Client: The target is the post-transcriptional regulator ComN from Bacillaceae, possibly one domain of it: MNSQLISEWKPQLGRVIDSKVNELIYLGYNEATSERVWQCLLKKVWKKDGAMPLHQIVEDILHLKPHIFMSYMTQLAYQSDDLEGAIAGVLSD

The starting binder is a nanobody, numbered sequentially along its chain: QVQLQESGGGLVQPGGSLRLSCAASGDISNIILIGWYRQAPGHQRELVAVKKILRPPKYTESVKGRFTISRDNARKMVYLQMNSLKPEDTAVYYCNAIAPSPDIYDDGVDDYWGQGTQVTVSS

The predicted pose of the binder on its target:
């Protein structure tokens, strides 16, 4: 009970995640959402669905730095640019 | 996984309006690109409108000022508002989305398409 998979804790983390989202929006990151924050943590901070105690997960959510979140969003924007270009190239044949 | 379903197509007179809807099965708040494409008979599928994260919406020249892309995260809906419709707008319209892979171990993105909805503008 002290440790569970990160994904198994998610249903209990809603208020904590929402608090981080509100902080990011207050700081001017208007495209922050609960799912984007969660995905940022999974893919950039934890990089696994490992077993962790709840207090460590809560700490990691609260300590997520705005520049890490913005770097993640920028990476996604680059990937969408690349895929849009590939789709346009195929369609333009 | 994201599944997309378009609706709202139909027959309309020139100068009329339609709103296309695209229902998503998943949480669209993590979608990074929403696009609308169209394909007329005998033509290749072409971009109509696209909205990417961190970017303003973009439109193909022939629809600028007439079409507007939008989204409603709460209803899991994407829209294309089409005003001042012309016979040249007759086509099958497709909703497109790009989202991060659901696999935590995959840093990539996935591409999703709907099945299309017919828009016919009578001459």
């Amino acid at each position: 009970m002290n440790s569970q998979l990160i994904s198994e804790w998610k249903p209990q983390l809603g208020r904590v995640i929402d608090s981080k989202v509100n902080e990011l929006i207050y700081l001017g990151y208007n495209e922050a959402t609960s799912e984007r924050v969660w995905q940022c943590l999974l893919k950039k901070v934890w990089k696994k669905d490992g077993a962790m105690p709840l207090h460590q997960i809560v700490e990691d959510i609260l300590h997520l730095k705005p520049h890490i979140f913005m770097s993640y969003m920028t990476q996604l924007a680059y990937q969408s640019d690349d895929l849009e270009g590939a789709i346009a190239g195929v369609l333009s044949d | 996984q994201v599944q997309l379903q378009e609706s709202g197509g139909g027959l309309v007179q020139p100068g009329g309006s339609l709103r296309l809807s695209c229902a998503a099965s998943g949480d669209i708040s993590n979608i990074i690109l929403i696009g609308w494409y169209r394909q007329a008979p005998g033509h290749q599928r072409e971009l109509v409108a696209v909205k990417k994260i961190l970017r303003p919406p973009k439109y193909t020249e022939s629809v600028k000022g007439r079409f507007t892309i939008s989204r409603d995260n709460a209803r899991k809906m994407v829209y294309l508002q089409m005003n001042s419709l012309k016979p040249e707008d007759t086509a099958v319209y497709y909703c497109n989305a790009i989202a991060p892979s659901p696999d935590i171990y995959d840093d990539g993105v996935d591409d999703y398409w709907g099945q299309g909805t017919q828009v016919t503008v009578s001459s």

What does the site look like?

Consultant: It is mostly helical. The target offers nonpolar side chains at M73, L76, A77, L83, I87 and L91, acids at E31, E35, D81 and E84, and bases at R36 and K43. Every structure and outcome here is computed, with no experimental confirmation. Each step is compared with the reference, the best design so far.

Client: In CDR3, Y105 lies against the target's K48 and hydrogen-bonds to its D49 backbone, while D111 touches its L83. How would binding shift with Y to D at position 105 and D to Q at position 111?

Consultant: It is predicted to strengthen, so this becomes the reference. D105 only grazes the target's K47, while Q111 meets its I87. The tyrosine seems dispensable, and neutral glutamine may suit that nonpolar patch better than aspartate, though the substitutions cannot be credited separately.

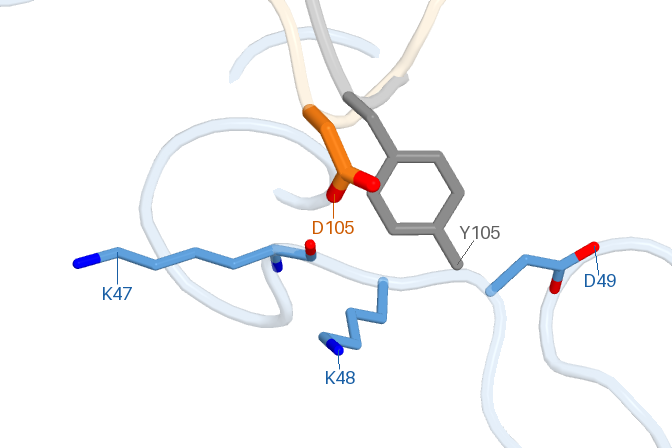
Y to D at position 105 near the target's K47, K48 and D49, with the old side chain gray, the new one orange and target residues blue. Throughout, dashed lines are the polar contacts of just the one model drawn; only those that persist from model to model count as bonds in the text.

Client: I53 in CDR2 rests on the target's M73, L76 and A77, and V109 in CDR3 on its Q79 and L83. Say whether I to T at position 53 with V to L at position 109 raises binding.

Consultant: It doesn't; predicted binding falls. L109 adds the target's S80, but T53 trades the nonpolar contacts for a hydrogen bond to its E31, plausibly a poor exchange.

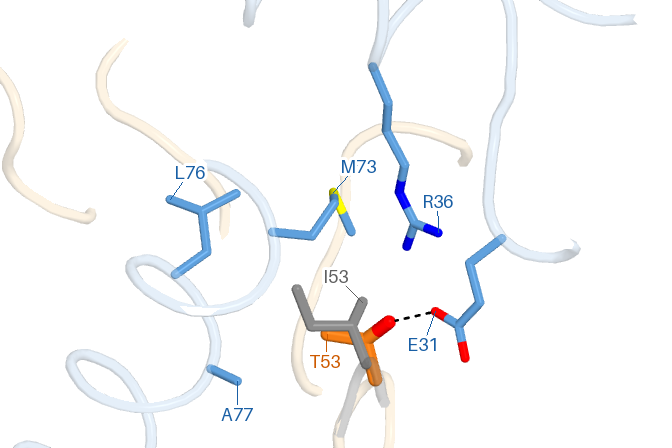
I to T at position 53, with the target's E31, M73, L76 and A77.

Client: S29 in CDR1 touches the target's T33 and makes a backbone hydrogen bond to its R36. K52 in CDR2 forms salt bridges with its D81 and E84. Do S to A at position 29 and K to M at position 52 help or harm?

Consultant: They harm predicted binding greatly. A29 makes only faint contact. M52 lies against the target's S80 and E84 but has no charge to pair with the acids, which is the likelier cost.

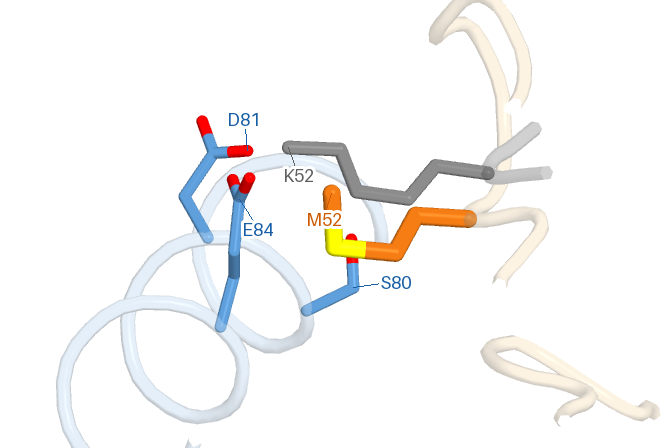
K to M at position 52, with the target's S80, D81 and E84.

Client: In CDR3, P100 sits on the target's L76 and D105 grazes its K47. Is binding enhanced by P to L at position 100 and D to P at position 105?

Consultant: Yes, the prediction improves, and both substitutions enter the reference. Each keeps the same partner, while the binder's I32 gains the target's Q79 and I53 gains its R36. Leucine may fit against L76 better, or moving the proline may reshape the loop.

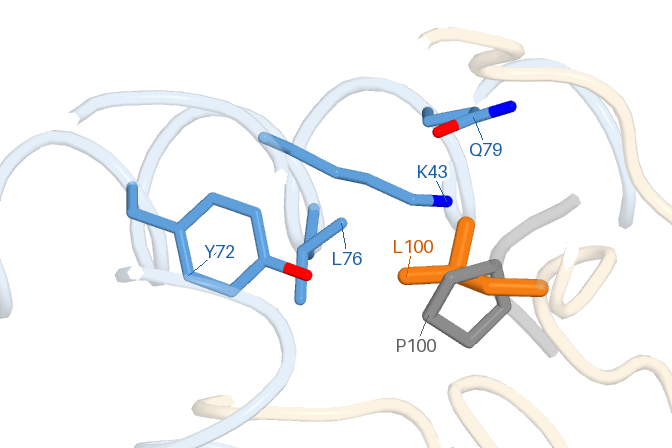
P to L at position 100, with the target's Y72, L76 and Q79.

Client: Besides that arginine, I53 holds the target's M73, L76 and A77, and S101 in CDR3 makes a backbone hydrogen bond to its K43. Can you tell me how binding shifts with I to V at position 53 and S to R at position 101?

Consultant: It is predicted to stay about level, so the reference stands. Both new residues touch the target only lightly, while the binder's D107 gains a salt bridge to the target's K43. Valine may be tolerated because it remains nonpolar.

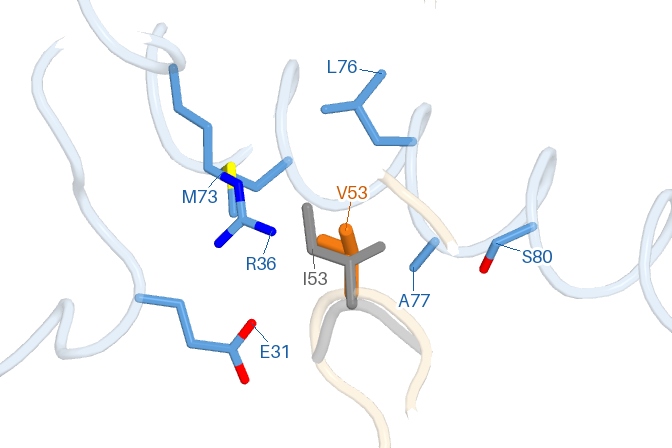
I to V at position 53, with the target's R36, M73, L76 and A77.

Client: In CDR1, I28 brushes the target's E35, and I31 makes a backbone hydrogen bond to its R36. Identify the impact of I to M at position 28 and I to P at position 31.

Consultant: Predicted binding strength is essentially unaffected, and neither is kept. M28 has no lasting contact and P31 loses the hydrogen bond, suggesting that neither isoleucine contributes much.

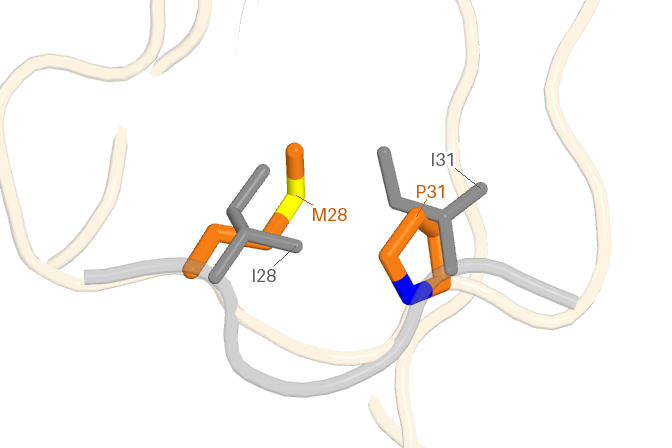
I to M at position 28 and I to P at position 31, with no target residue close enough to draw.

Client: L33 in CDR1 leans on the target's E84, and K58 in CDR2 forms a salt bridge with it. What would L to I at position 33 and K to F at position 58 do?

Consultant: Binding would likely weaken sharply. I33 touches the target's S80 and I87 instead, and F58 finds no stable partner. Losing both contacts with E84, especially the charged one, may explain it.

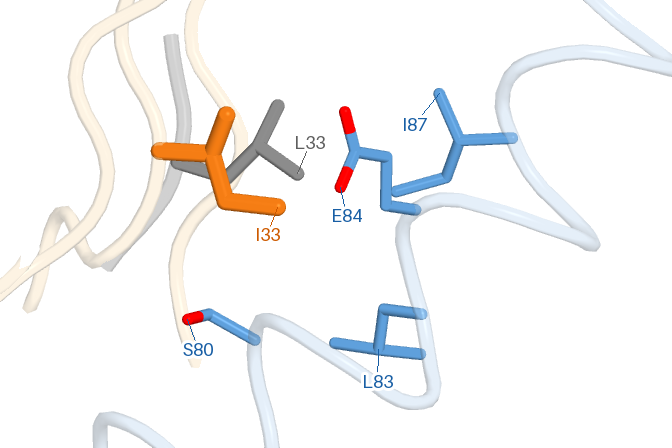
L to I at position 33, with the target's S80, E84 and I87.

Client: S29 now just brushes the target's E35, as P105 does its K47. Does S to D at position 29 with P to A at position 105 raise binding?

Consultant: It does in the prediction, giving a new reference. A105 has no steady contact, and D29 lies against the target's E35 despite their like charges, so neither explains the gain directly. Neighbors may: the binder's N30 gains a hydrogen bond to the target's Q39, and I104 and D107 engage its K43.

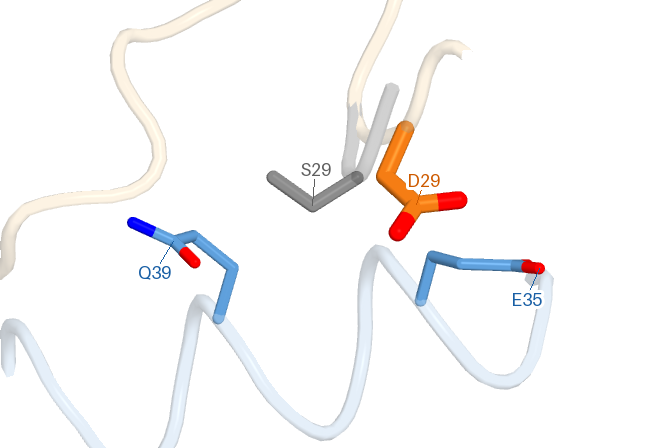
S to D at position 29, with the target's E35 and Q39.

Client: Beside I53 on its nonpolar patch, L54 contacts the target's M70, M73 and A77, and makes a backbone hydrogen bond to its E31. Tell me plainly whether I to V at position 53 with L to D at position 54 helps or harms.

Consultant: It harms predicted binding severely, leaving no reliable arrangement of the complex. Valine was tolerated earlier, so suspicion falls on aspartate, which would bring negative charge beside the target's methionines and E31.

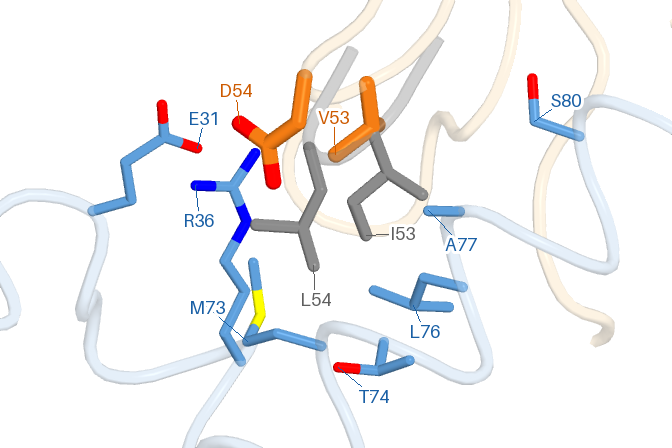
I to V at position 53 and L to D at position 54, with the target's E31, M73, L76 and A77.

Client: L100 rests on the target's L76, and Q111 now skims its I87. Is binding enhanced by L to P at position 100 and Q to E at position 111?

Consultant: No, it is predicted to diminish. P100 still meets L76 and E111 skims the target's L83 and I87, but the binder's N30 loses its hydrogen bond and I32 loses the target's Q79. Restoring the proline and an acid partly undoes earlier substitutions, and either could be responsible.

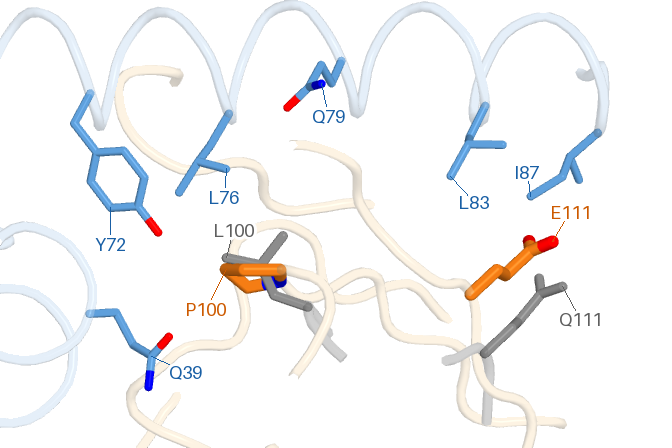
L to P at position 100 and Q to E at position 111, with the target's L76, Q79, L83 and I87.

Client: The binder's I31 bonds through its backbone to the target's R36, which I53 touches along with the nonpolar patch. How does binding shift with I to D at position 31 and I to E at position 53?

Consultant: The prediction shifts far downward, and no placement of the binder is trustworthy. Position 31 accepted proline, so a charge against the target's M73, L76 and A77 is the stronger suspect.

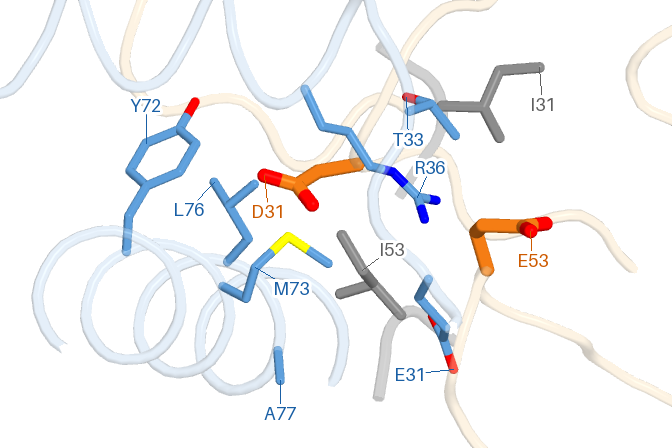
I to D at position 31 and I to E at position 53, laid onto the earlier design's pose, with the target's R36, M73 and L76.

Client: D29 sits against the target's E35, and K52 pairs with its D81 and E84. Identify the impact of D to R at position 29 and K to Y at position 52.

Consultant: Predicted binding strength drops steeply, and the docking is too uncertain to read contacts. Arginine might seem a natural partner for E35, but tyrosine, like methionine before, removes the charge at position 52, which may dominate.

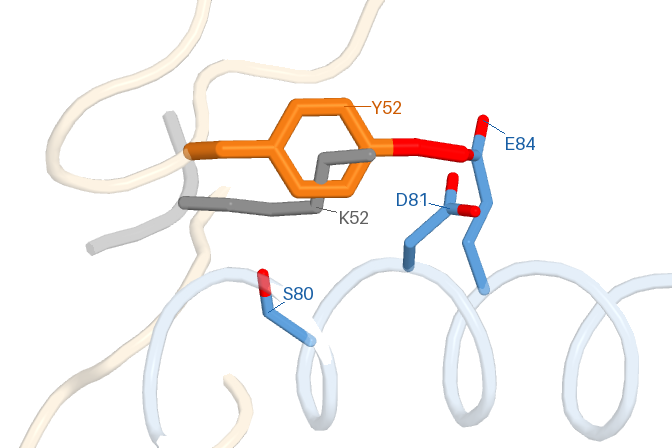
K to Y at position 52, with the target's S80, D81 and E84.

Client: N30 in CDR1 hydrogen-bonds to the target's Q39, and L54 covers its M70, M73 and A77. How would binding respond to N to R at position 30 and L to R at position 54?

Consultant: It would probably weaken greatly, with no dependable model of the complex. Position 54 may dislike either charge, although a bulky arginine at position 30 could also interfere.

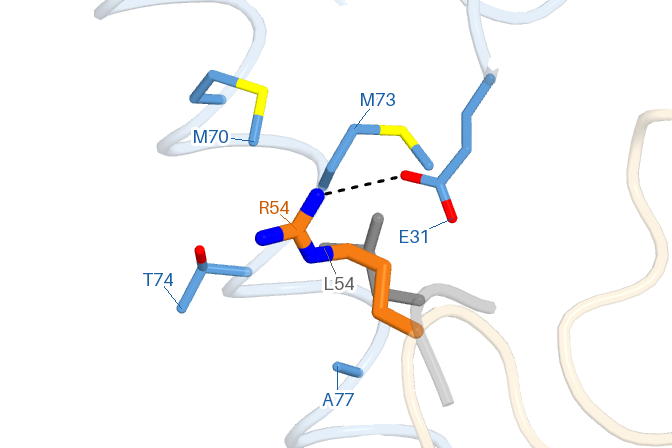
L to R at position 54, with the target's E31, M70, M73 and A77.

Client: D29 and N30 contact the target's E35 and Q39, respectively. Say whether D to Y at position 29 with N to D at position 30 raises binding.

Consultant: It doesn't; predicted binding is much lower. Y29 stays against E35, while D30 still touches Q39 but hydrogen-bonds to the target's Y72 instead. The binder's I104 and D107 lose their bonds to the target's K43, so the effect may spread to CDR3.

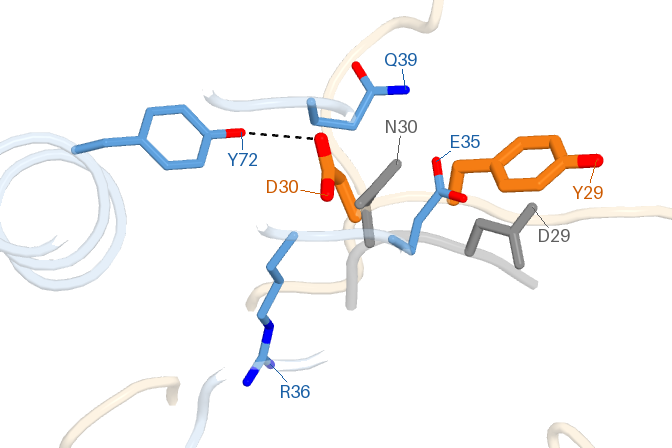
D to Y at position 29 and N to D at position 30, with the target's E35, Q39 and Y72.

Client: S101 lightly touches the target's Q39, and D107 has that salt bridge to its K43. Do S to T at position 101 and D to N at position 107 help or harm?

Consultant: Neither, really, in the prediction, and the reference stays. T101 touches just as lightly. N107 hydrogen-bonds to K43 and, through backbone, to the target's Q79, which may make up for the salt bridge.

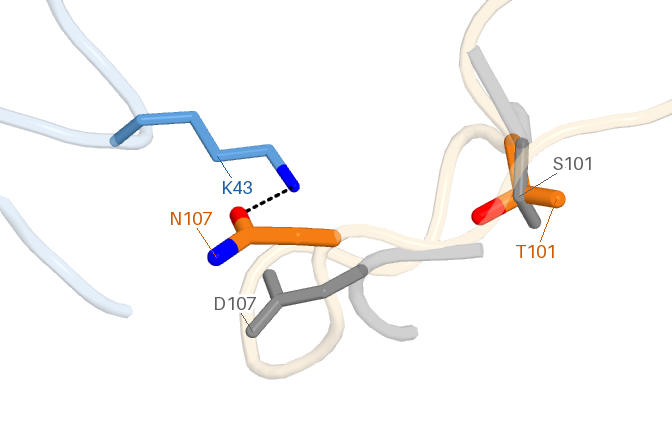
S to T at position 101 and D to N at position 107, with the target's K43.

Client: N30 bonds to the target's Q39, and I53 lies on its R36, M73, L76 and A77. Is binding enhanced by N to T at position 30 and I to E at position 53?

Consultant: No, it is predicted to be greatly diminished. T30 loses the hydrogen bond. E53 forms a salt bridge with R36 but abandons the nonpolar patch, and the new charge pair apparently cannot cover those losses.

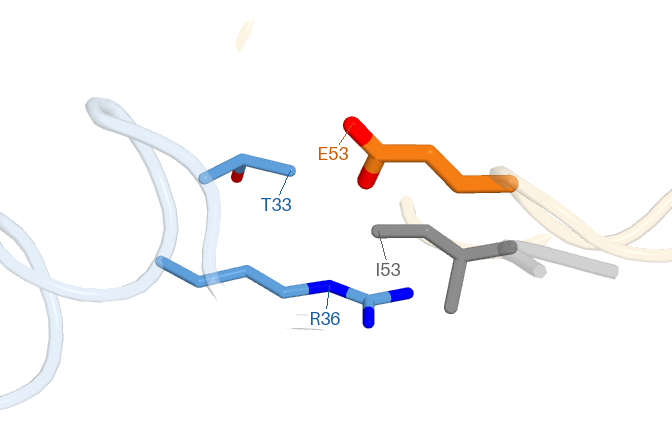
I to E at position 53, with the old binder laid onto the new pose, near the target's T33 and R36.

Client: L54 meets the target's E31, M70, M73 and A77, and L100 its L76. Can you say how binding shifts with L to D at position 54 and L to P at position 100?

Consultant: It shifts far downward in the prediction. P100 keeps L76, but D54 loses the nonpolar contacts and faces the like charge of E31. The drop exceeds that of the earlier step restoring P100, which points toward the aspartate.

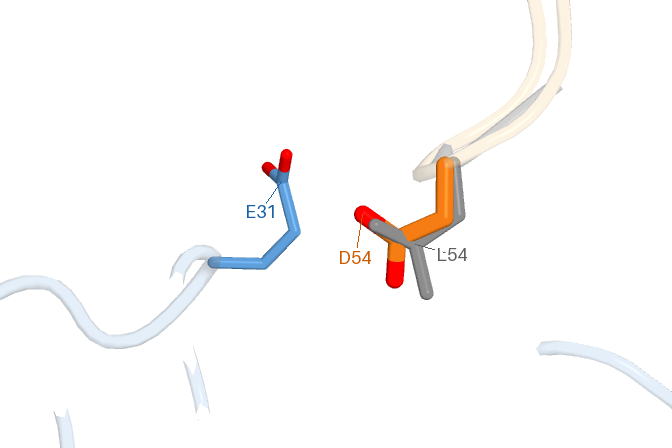
L to D at position 54, with the old binder laid onto the new pose, near the target's E31.

Client: I32 in CDR1 contacts the target's L76, Q79 and S80, and I98 in CDR3 its L83 and I87. Identify the impact of I to L at position 32 and I to K at position 98.

Consultant: Predicted binding strength decreases greatly. L32 exchanges Q79 for L83, and K98 keeps the same nonpolar partners, probably poor company for a charge. The binder's framework residues Y37 and R45 also lose the target's L91.

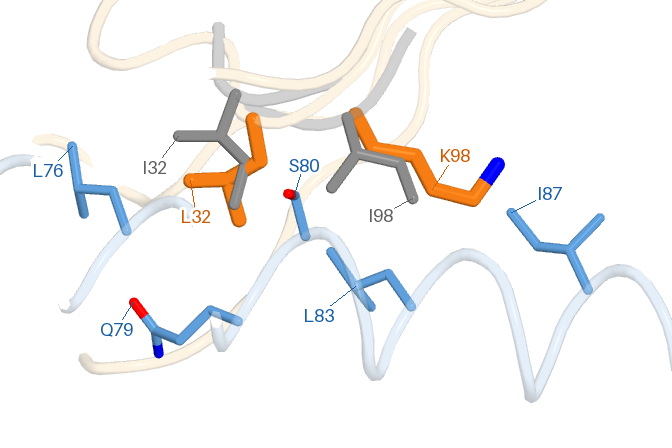
I to L at position 32 and I to K at position 98, with the target's L76, Q79, L83 and I87.

Client: Which design comes out best overall?

Consultant: The one carrying D29, L100, A105 and Q111. Its interface is confidently modelled, and its predicted binding is far better than at the start: QVQLQESGGGLVQPGGSLRLSCAASGDIDNIILIGWYRQAPGHQRELVAVKKILRPPKYTESVKGRFTISRDNARKMVYLQMNSLKPEDTAVYYCNAIALSPDIADDGVDQYWGQGTQVTVSS

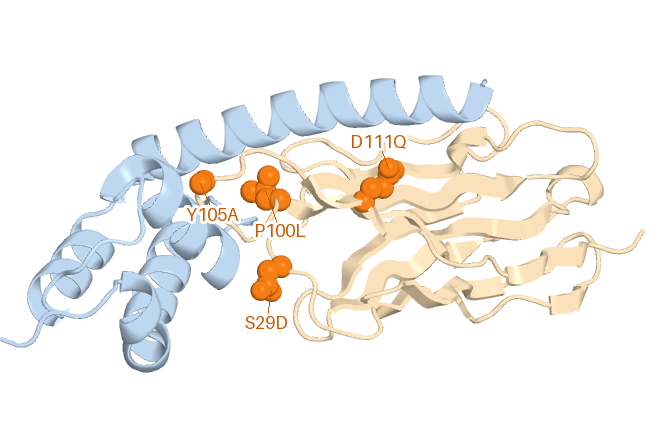
The final complex, with the target pale blue, the binder pale orange and side chains that differ from the start as orange spheres.

Client: So what does this target want from a binder?

Consultant: Substitutions came in pairs, so individual roles are inferred. The predictions favor nonpolar side chains at binder positions 53 and 54 over the target's M70, M73, L76 and A77, supported by I32, I98 and L100 along its L76, L83 and I87. They favor lysines at positions 52 and 58 facing the target's D81 and E84 patch, asparagine at 30 for its Q39, and a polar partner at 107 for its K43.

Positions 28, 31 and 101 look more forgiving, and 105 needs no large side chain. The predictions argue against removing those lysines, restoring proline at 100, or putting charge at 53, 54 or 98, even where it offers a new salt bridge.